# Mutating a nanobody against a Bacillota PRD domain-containing protein

Our target is a PRD domain-containing protein from Bacillota.

Target sequence: MIQEKLTVLKTANVIDEAVYQYMQEVLSVLETKELVEKSEVFMTHLAMATARQQKGESVGALDALIVEQMKAETQYEEAVAIWHELAALAPVTFHEDELAYLYLHLCTMLAED

Starting nanobody, numbered sequentially along the chain rather than by an antibody scheme: QVQLQESGGGLVQAGGSLRLSCTTSGFIIDPLANSWFRQAPGEEREFVGAILRSDGSTDYADSVKGRFTISRDNAKNTFYLQMNSLKTEDTAVYYCAKSFEIEYWRLEAVYDYWGQGTQVTVSS

The two are predicted to dock like this:
Amino acid sequence: MIQEKLTVLKTANVIDEAVYQYMQEVLSVLETKELVEKSEVFMTHLAMATARQQKGESVGALDALIVEQMKAETQYEEAVAIWHELAALAPVTFHEDELAYLYLHLCTMLAED
Amino acid sequence: QVQLQESGGGLVQAGGSLRLSCTTSGFIIDPLANSWFRQAPGEEREFVGAILRSDGSTDYADSVKGRFTISRDNAKNTFYLQMNSLKTEDTAVYYCAKSFEIEYWRLEAVYDYWGQGTQVTVSS
């Protein structure tokens, strides 16, 4: 599922080889945490966000109240810790507006059962 | 939990009309791209059309342009596919989908959220 999605995104030139390889490294990290099964939405968004950063494109800011609510979630600290590992592997630096959405998707992934 | 649910499918004669609905719930932030895809037996899923929440702009596959119209009702968390002048070639399972991405909206791989599908059968 996710590997097929990533292949389609690469074939369609939505993401380049550098982003594709970054996604593979991310999957490896998520595998060690047993999170791959829940990661499809997060992975799709991360791929697109990484490609946007390469192109210098921006997204609109996430509502400040949603950001505050998210930081109060029990899974938020875990989401931040995971992101630190993933950011270290990234081929780009992410804008604050992108990070807010990435944290939202990470929190959603961690809350799923 | 995020849910997308199609309704309004069924059997219709060629030349007839149907209106499909996609009712959604569970989104904290409503995704920007709202689209319809369809899949005929033995075929790959194909793009039908999309409406962007940001400016209301629409895009349609050539095969349905002029016959199908997408609209939305934000108060009901619902968007629609109005299908007119139906042809037997329109027979398929129709899926609604949503994505936070507004680039590449024709590509099914960018869509994060999908309904279960509703059958549309057009008889001659």

Every structure and binding outcome here is a prediction, with no measured affinity behind it.

## 1. I29F

We begin in the nanobody's CDR1 with I29F, and the model finds binding about as likely as before. I29 rests against the target's L62, I66 and L104. Phenylalanine keeps I66 and L104 but lets go of L62, while the binder's E101 gains packing against target H45. This hydrophobic patch seems to accept either side chain. The starting design remains the current lead.

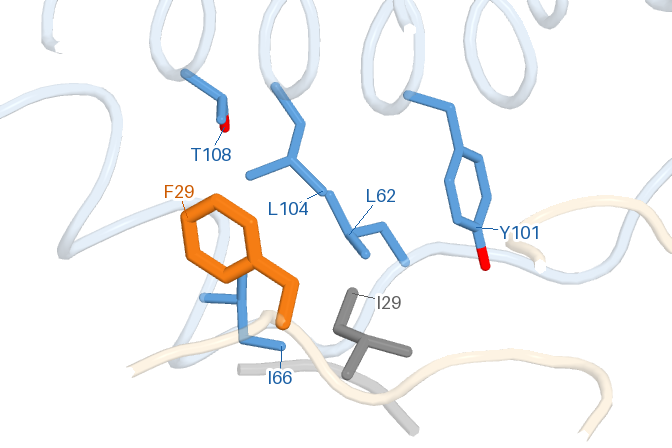
I29F, with the old side chain in gray, the new one in orange, and target residues including L62, I66 and L104 in blue. Each close-up shows one of several predicted models, with close polar atoms joined by dashes; the text follows the consensus of the predictions, so the two can differ.

## 2. Y104T

Moving to CDR3, Y104T makes the nanobody less likely to bind, by the model. The tyrosine lies against the target's V14 and M48, and with threonine there is no reliably predicted complex. A short, branched side chain probably cannot cover that nonpolar surface, so we keep Y104.

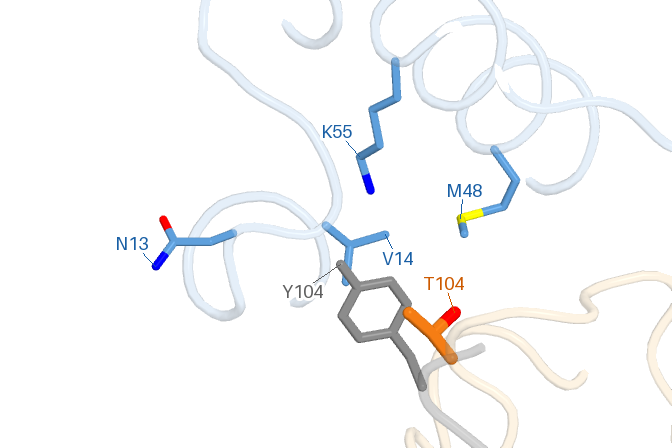
Y104T, shown with target residues N13, V14, M48 and K55.

## 3. Y113F

Y113F, at the end of CDR3, raises the predicted likelihood of binding. Both rings sit against the target's V41, so the contacts don't explain the gain. Removing a hydroxyl beside a valine may help, but that is an inference. This variant becomes the current lead.

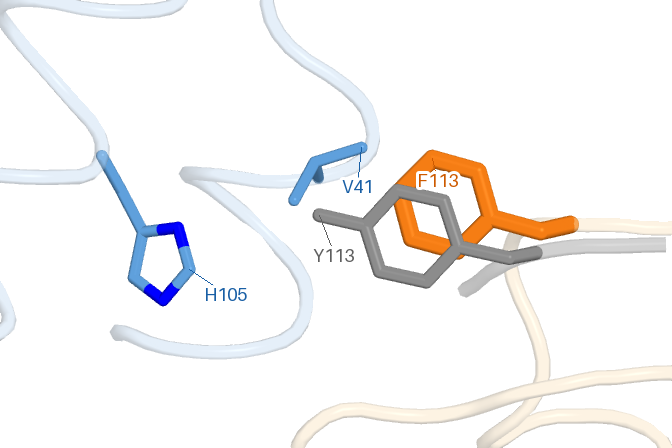
Y113F alongside the target's V41 and H105.

## 4. E103Y

With E103Y in CDR3, the model considers binding far less likely. In the current lead, E103 lies near the target's E57, and you might expect that removing a like charge would help. Yet the tyrosine variant cannot be placed on the target with confidence. In the starting design E103 forms a salt bridge with target K55, which suggests the acid has value here. It stays.

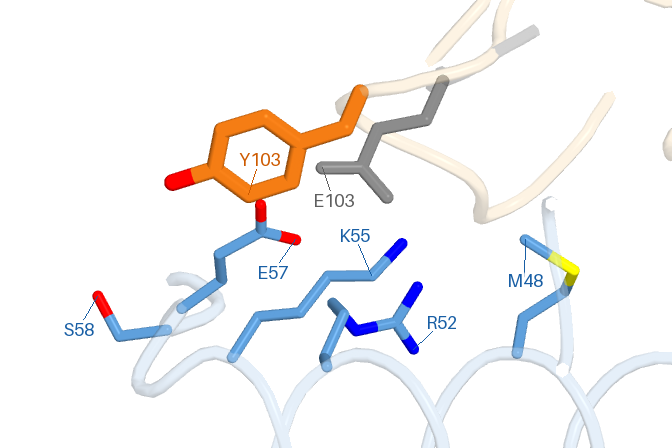
E103Y among target residues including R52, K55 and E57.

## 5. F100S

Next comes F100S, also in CDR3, and the modelled chance of binding falls. The phenylalanine ring packs against V41 and H105, both on target helices, whereas serine only grazes H105. Serine is presumably too small to fill the space between them. The current lead is unchanged.

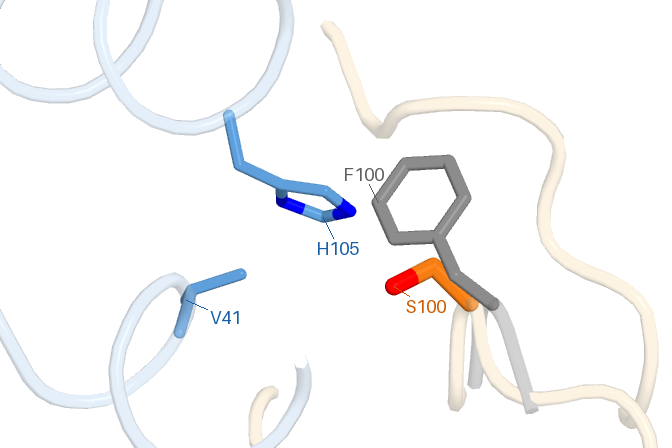
F100S with V41 and H105 of the target.

## 6. D112Y

The CDR3 mutation D112Y leaves the nanobody far less likely to bind in the model. Although it sits near the target's acidic E40, D112 makes a salt bridge to K5, hydrogen-bonds to T44, and packs against V41 and T44. Tyrosine preserves only the packing. The lost polar bonds are the likely cost, perhaps made worse by the ring's bulk, and we keep aspartate.

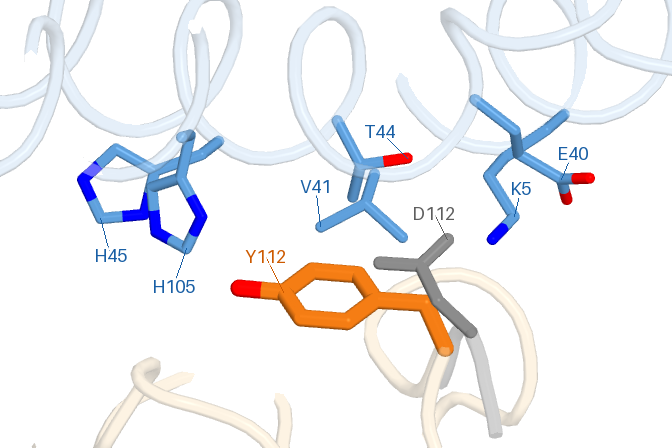
D112Y and target residues including K5, E40, V41 and T44.

## 7. L32K

Back in CDR1, L32K makes binding far more likely, by the model. The leucine has no consistent partner on the target, but lysine forms a hydrogen bond to target Y101. The binder's D30 also gains a hydrogen bond to that tyrosine, while its F113 loses packing against target V41.

Lysine offers a long reach and a hydrogen-bond donor that leucine lacks, and it may help settle CDR1 against this helix. We carry L32K forward with Y113F as the current lead.

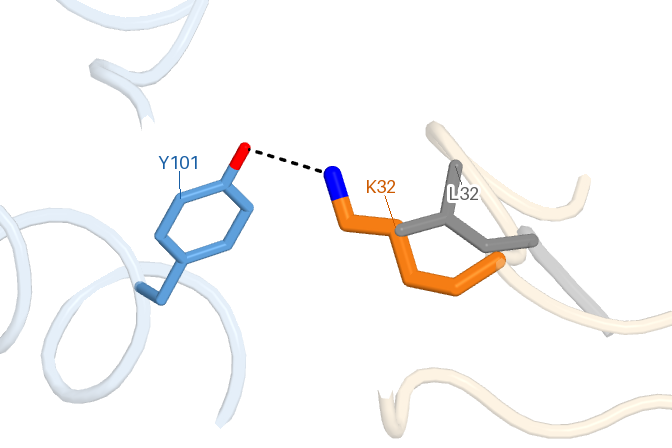
L32K beside the target's Y101.

## 8. F113Y

F113Y restores the starting tyrosine in CDR3, and the predicted likelihood of binding hardly moves. Either ring now just brushes the target's V41, and the binder's K32 adds packing against target Y101. The earlier preference for phenylalanine seems to depend on context, fading once this position is only loosely engaged. The current lead retains F113.

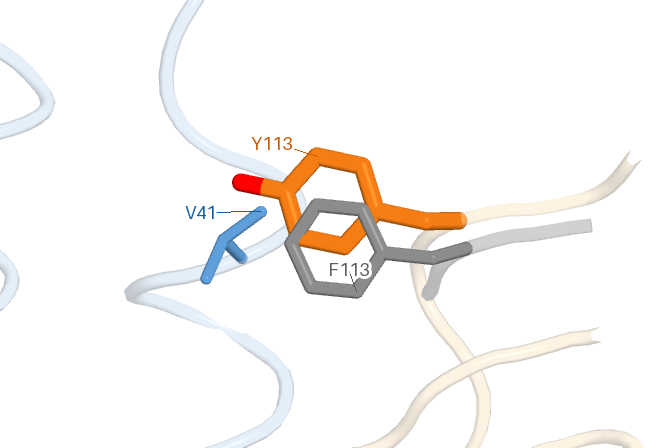
F113Y near target residue V41.

## 9. F100H

The model rates F100H, in CDR3, as less likely to bind. Histidine still lies against the target's H105, but it loses the contact that phenylalanine makes with V41. An aromatic ring alone is apparently not enough, since a smaller, more polar one is a poorer partner for valine. F100 stays.

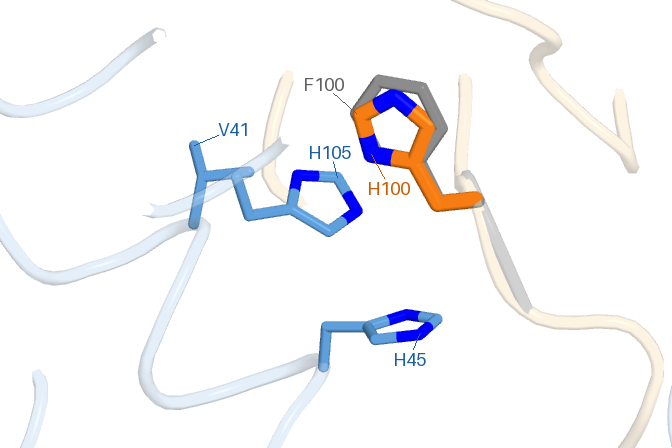
F100H with the target's V41, H45 and H105.

## 10. I28T

I28T in CDR1 lowers the modelled likelihood of binding. Neither isoleucine in the current lead nor threonine holds a steady contact with the target, so there is no direct explanation.

The differences appear elsewhere. The binder's D30 loses its hydrogen bond to target Y101, and its E101 and V110 lose packing against target H45 and M48, respectively. In exchange, the backbone of A109 hydrogen-bonds to target K5, and F113 regains target V41. Isoleucine may support the loop's shape and thus how the nanobody sits. We keep it.

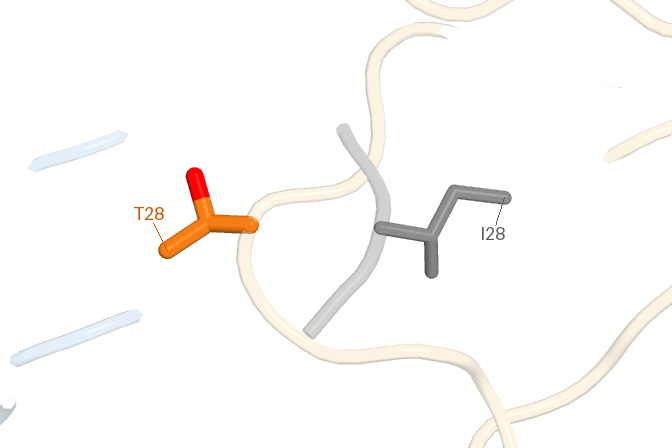
I28T, with the old binder laid onto the new pose and no target residue close enough to draw.

## 11. F100T

Returning to CDR3, we try F100T, and the nanobody is predicted to be less likely to bind. Threonine keeps the target's H105 but gives up V41. Meanwhile the binder's I29 trades target I66 for H105, D30 packs against target Y101, and A109 gains a backbone hydrogen bond to target K5.

Serine, histidine and threonine all lose V41 and all fare worse, which suggests that this position needs to span V41 and H105 together. Phenylalanine remains.

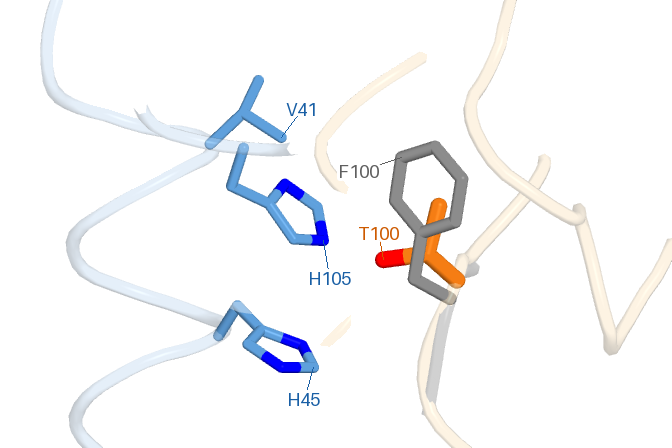
F100T, shown with target residues V41, H45 and H105.

## 12. I102P

With I102P in CDR3, binding becomes more likely, according to the model. Isoleucine only skims the target's R52, S58 and V59, and proline skims just R52, so no new contact accounts for the result. Proline restricts the backbone, and it may steady the loop between the binder's E101 and E103, which both form salt bridges. I102P joins L32K and Y113F in the current lead.

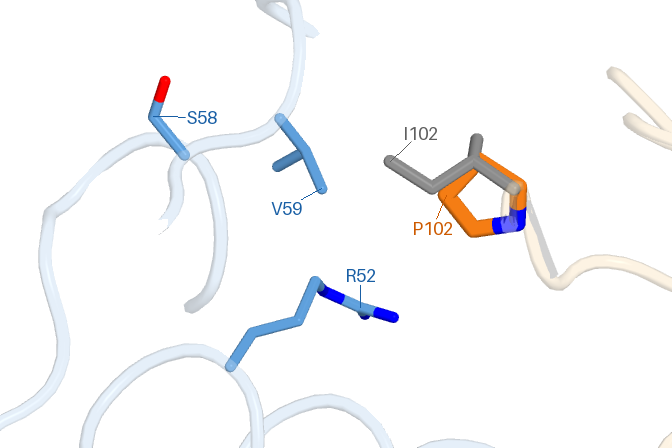
I102P with R52, S58 and V59 of the target.

## 13. D112Q

D112Q, in CDR3, comes out less likely to bind in the prediction. Glutamine maintains packing against the target's V41 and T44, but the salt bridge to K5 and the hydrogen bond to T44 disappear. Any relief from removing a negative charge near target E40 seems too small to compensate. We stay with D112.

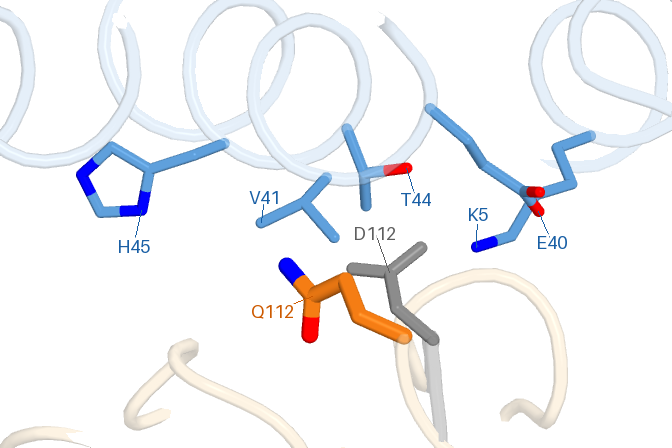
D112Q among target residues K5, E40, V41, T44 and H45.

## 14. E103I

For the CDR3 variant E103I, the computed likelihood of binding drops steeply. In the current lead, E103 pairs with the target's K55 despite having E57 nearby. Isoleucine cannot make that salt bridge, and the model finds no convincing arrangement for the complex. Taken with the tyrosine result, this argues against a bulky, uncharged side chain here. Glutamate is retained.

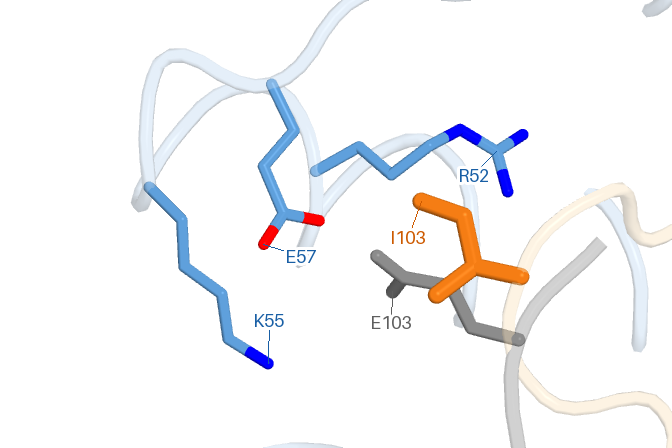
E103I alongside the target's R52, K55 and E57.

## 15. D112G

D112G removes a CDR3 side chain altogether, and the model judges binding less likely. Aspartate's bonds to the target's K5 and T44 go, along with its packing, leaving only glancing contact with K5 and V41. The binder's E103 also loses its salt bridge to target K55.

Tyrosine, glutamine and glycine differ widely in size, yet all forfeit the same polar bonds, which is probably their shared weakness. The current lead stands.

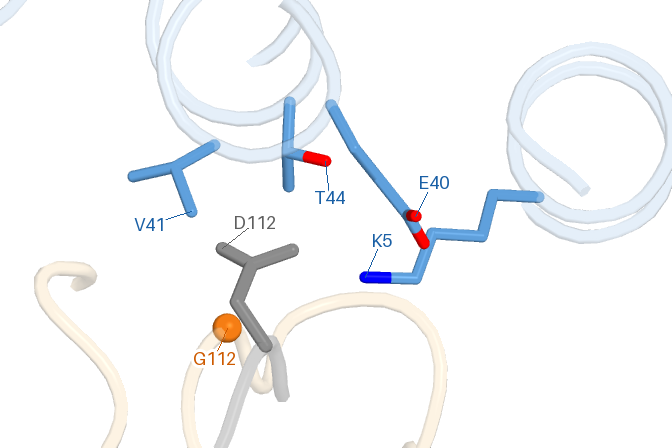
D112G with target residues K5, E40, V41 and T44.

## 16. Y104L

By the model, Y104L in CDR3 reduces the chance of binding. Leucine reaches the target's V14 but not M48, where tyrosine covers both. Next door, the binder's E103 switches its salt bridge from target K55 to R52 and packs against M48 and R52. As with threonine, the result suggests that the breadth of the ring matters, so Y104 stays.

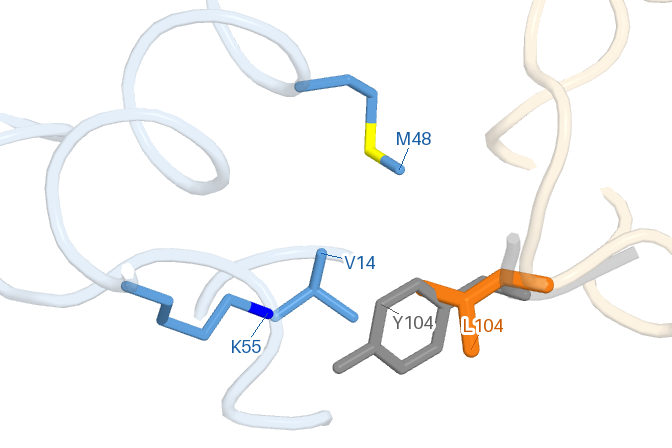
Y104L beside the target's V14, M48 and K55.

## 17. E101Y

E101Y, in the nanobody's CDR3, is far less likely to bind, by the model. The glutamate hydrogen-bonds to the target's H45, forms a salt bridge with R52, and packs against H45 and M48. With tyrosine there is no trustworthy pose to inspect. We can infer that a large neutral ring suits this site poorly, and we keep E101.

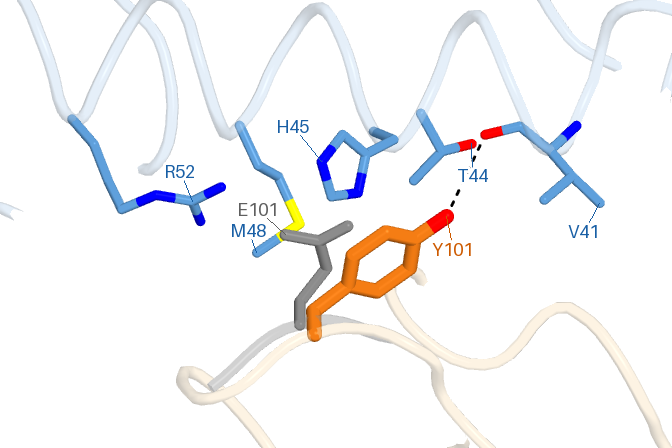
E101Y with target residues including H45, M48 and R52.

## What this target wants from a binder

The best design overall carries L32K, I102P and Y113F. The model finds it far more likely to bind than the starting nanobody and is confident in its interface.

Final sequence: QVQLQESGGGLVQAGGSLRLSCTTSGFIIDPKANSWFRQAPGEEREFVGAILRSDGSTDYADSVKGRFTISRDNAKNTFYLQMNSLKTEDTAVYYCAKSFEPEYWRLEAVYDFWGQGTQVTVSS

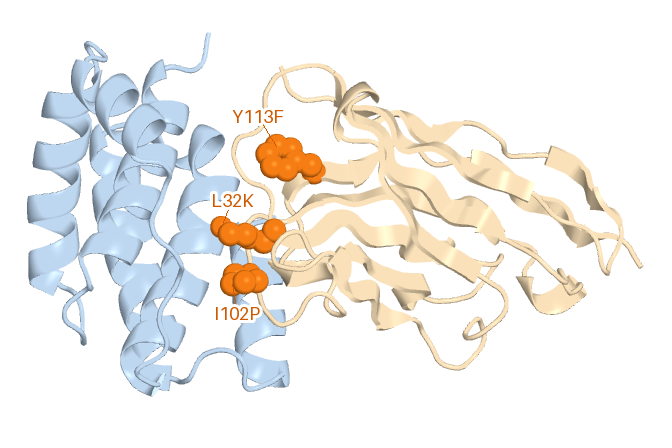
The whole final complex, with the target in pale blue, the binder in pale orange, and side chains that differ from the start as orange spheres.

The predictions favor a CDR3 that meets the target's basic residues with acids. The binder's E101 pairs with target R52 and hydrogen-bonds to H45, E103 pairs with target K55, and D112 pairs with target K5 and hydrogen-bonds to T44. They also favor large rings at binder positions 100 and 104, with phenylalanine spanning the target's V41 and H105, and tyrosine covering its V14 and M48. The binder's A109 and V110 add nonpolar packing, and the backbone of its Y111 bonds to target K5, though no variant tests these positions.

In CDR1, the predictions accept isoleucine or phenylalanine at position 29, against the target's I66 and L104, and prefer isoleucine to threonine at 28. Lysine at 32 gives the largest gain. Its benefit may be partly indirect, because in the final complex it is D30 that holds the hydrogen bond to target Y101. Proline at CDR3 position 102 helps too, possibly through loop shape, while either phenylalanine or tyrosine serves at 113 once K32 is present.

By these predictions, you should avoid replacing the three CDR3 acids with neutral residues, especially bulky ones, even where a like charge sits nearby. Avoid shrinking the rings at 100 and 104 as well, and don't assume that a residue with little target contact can change without consequence.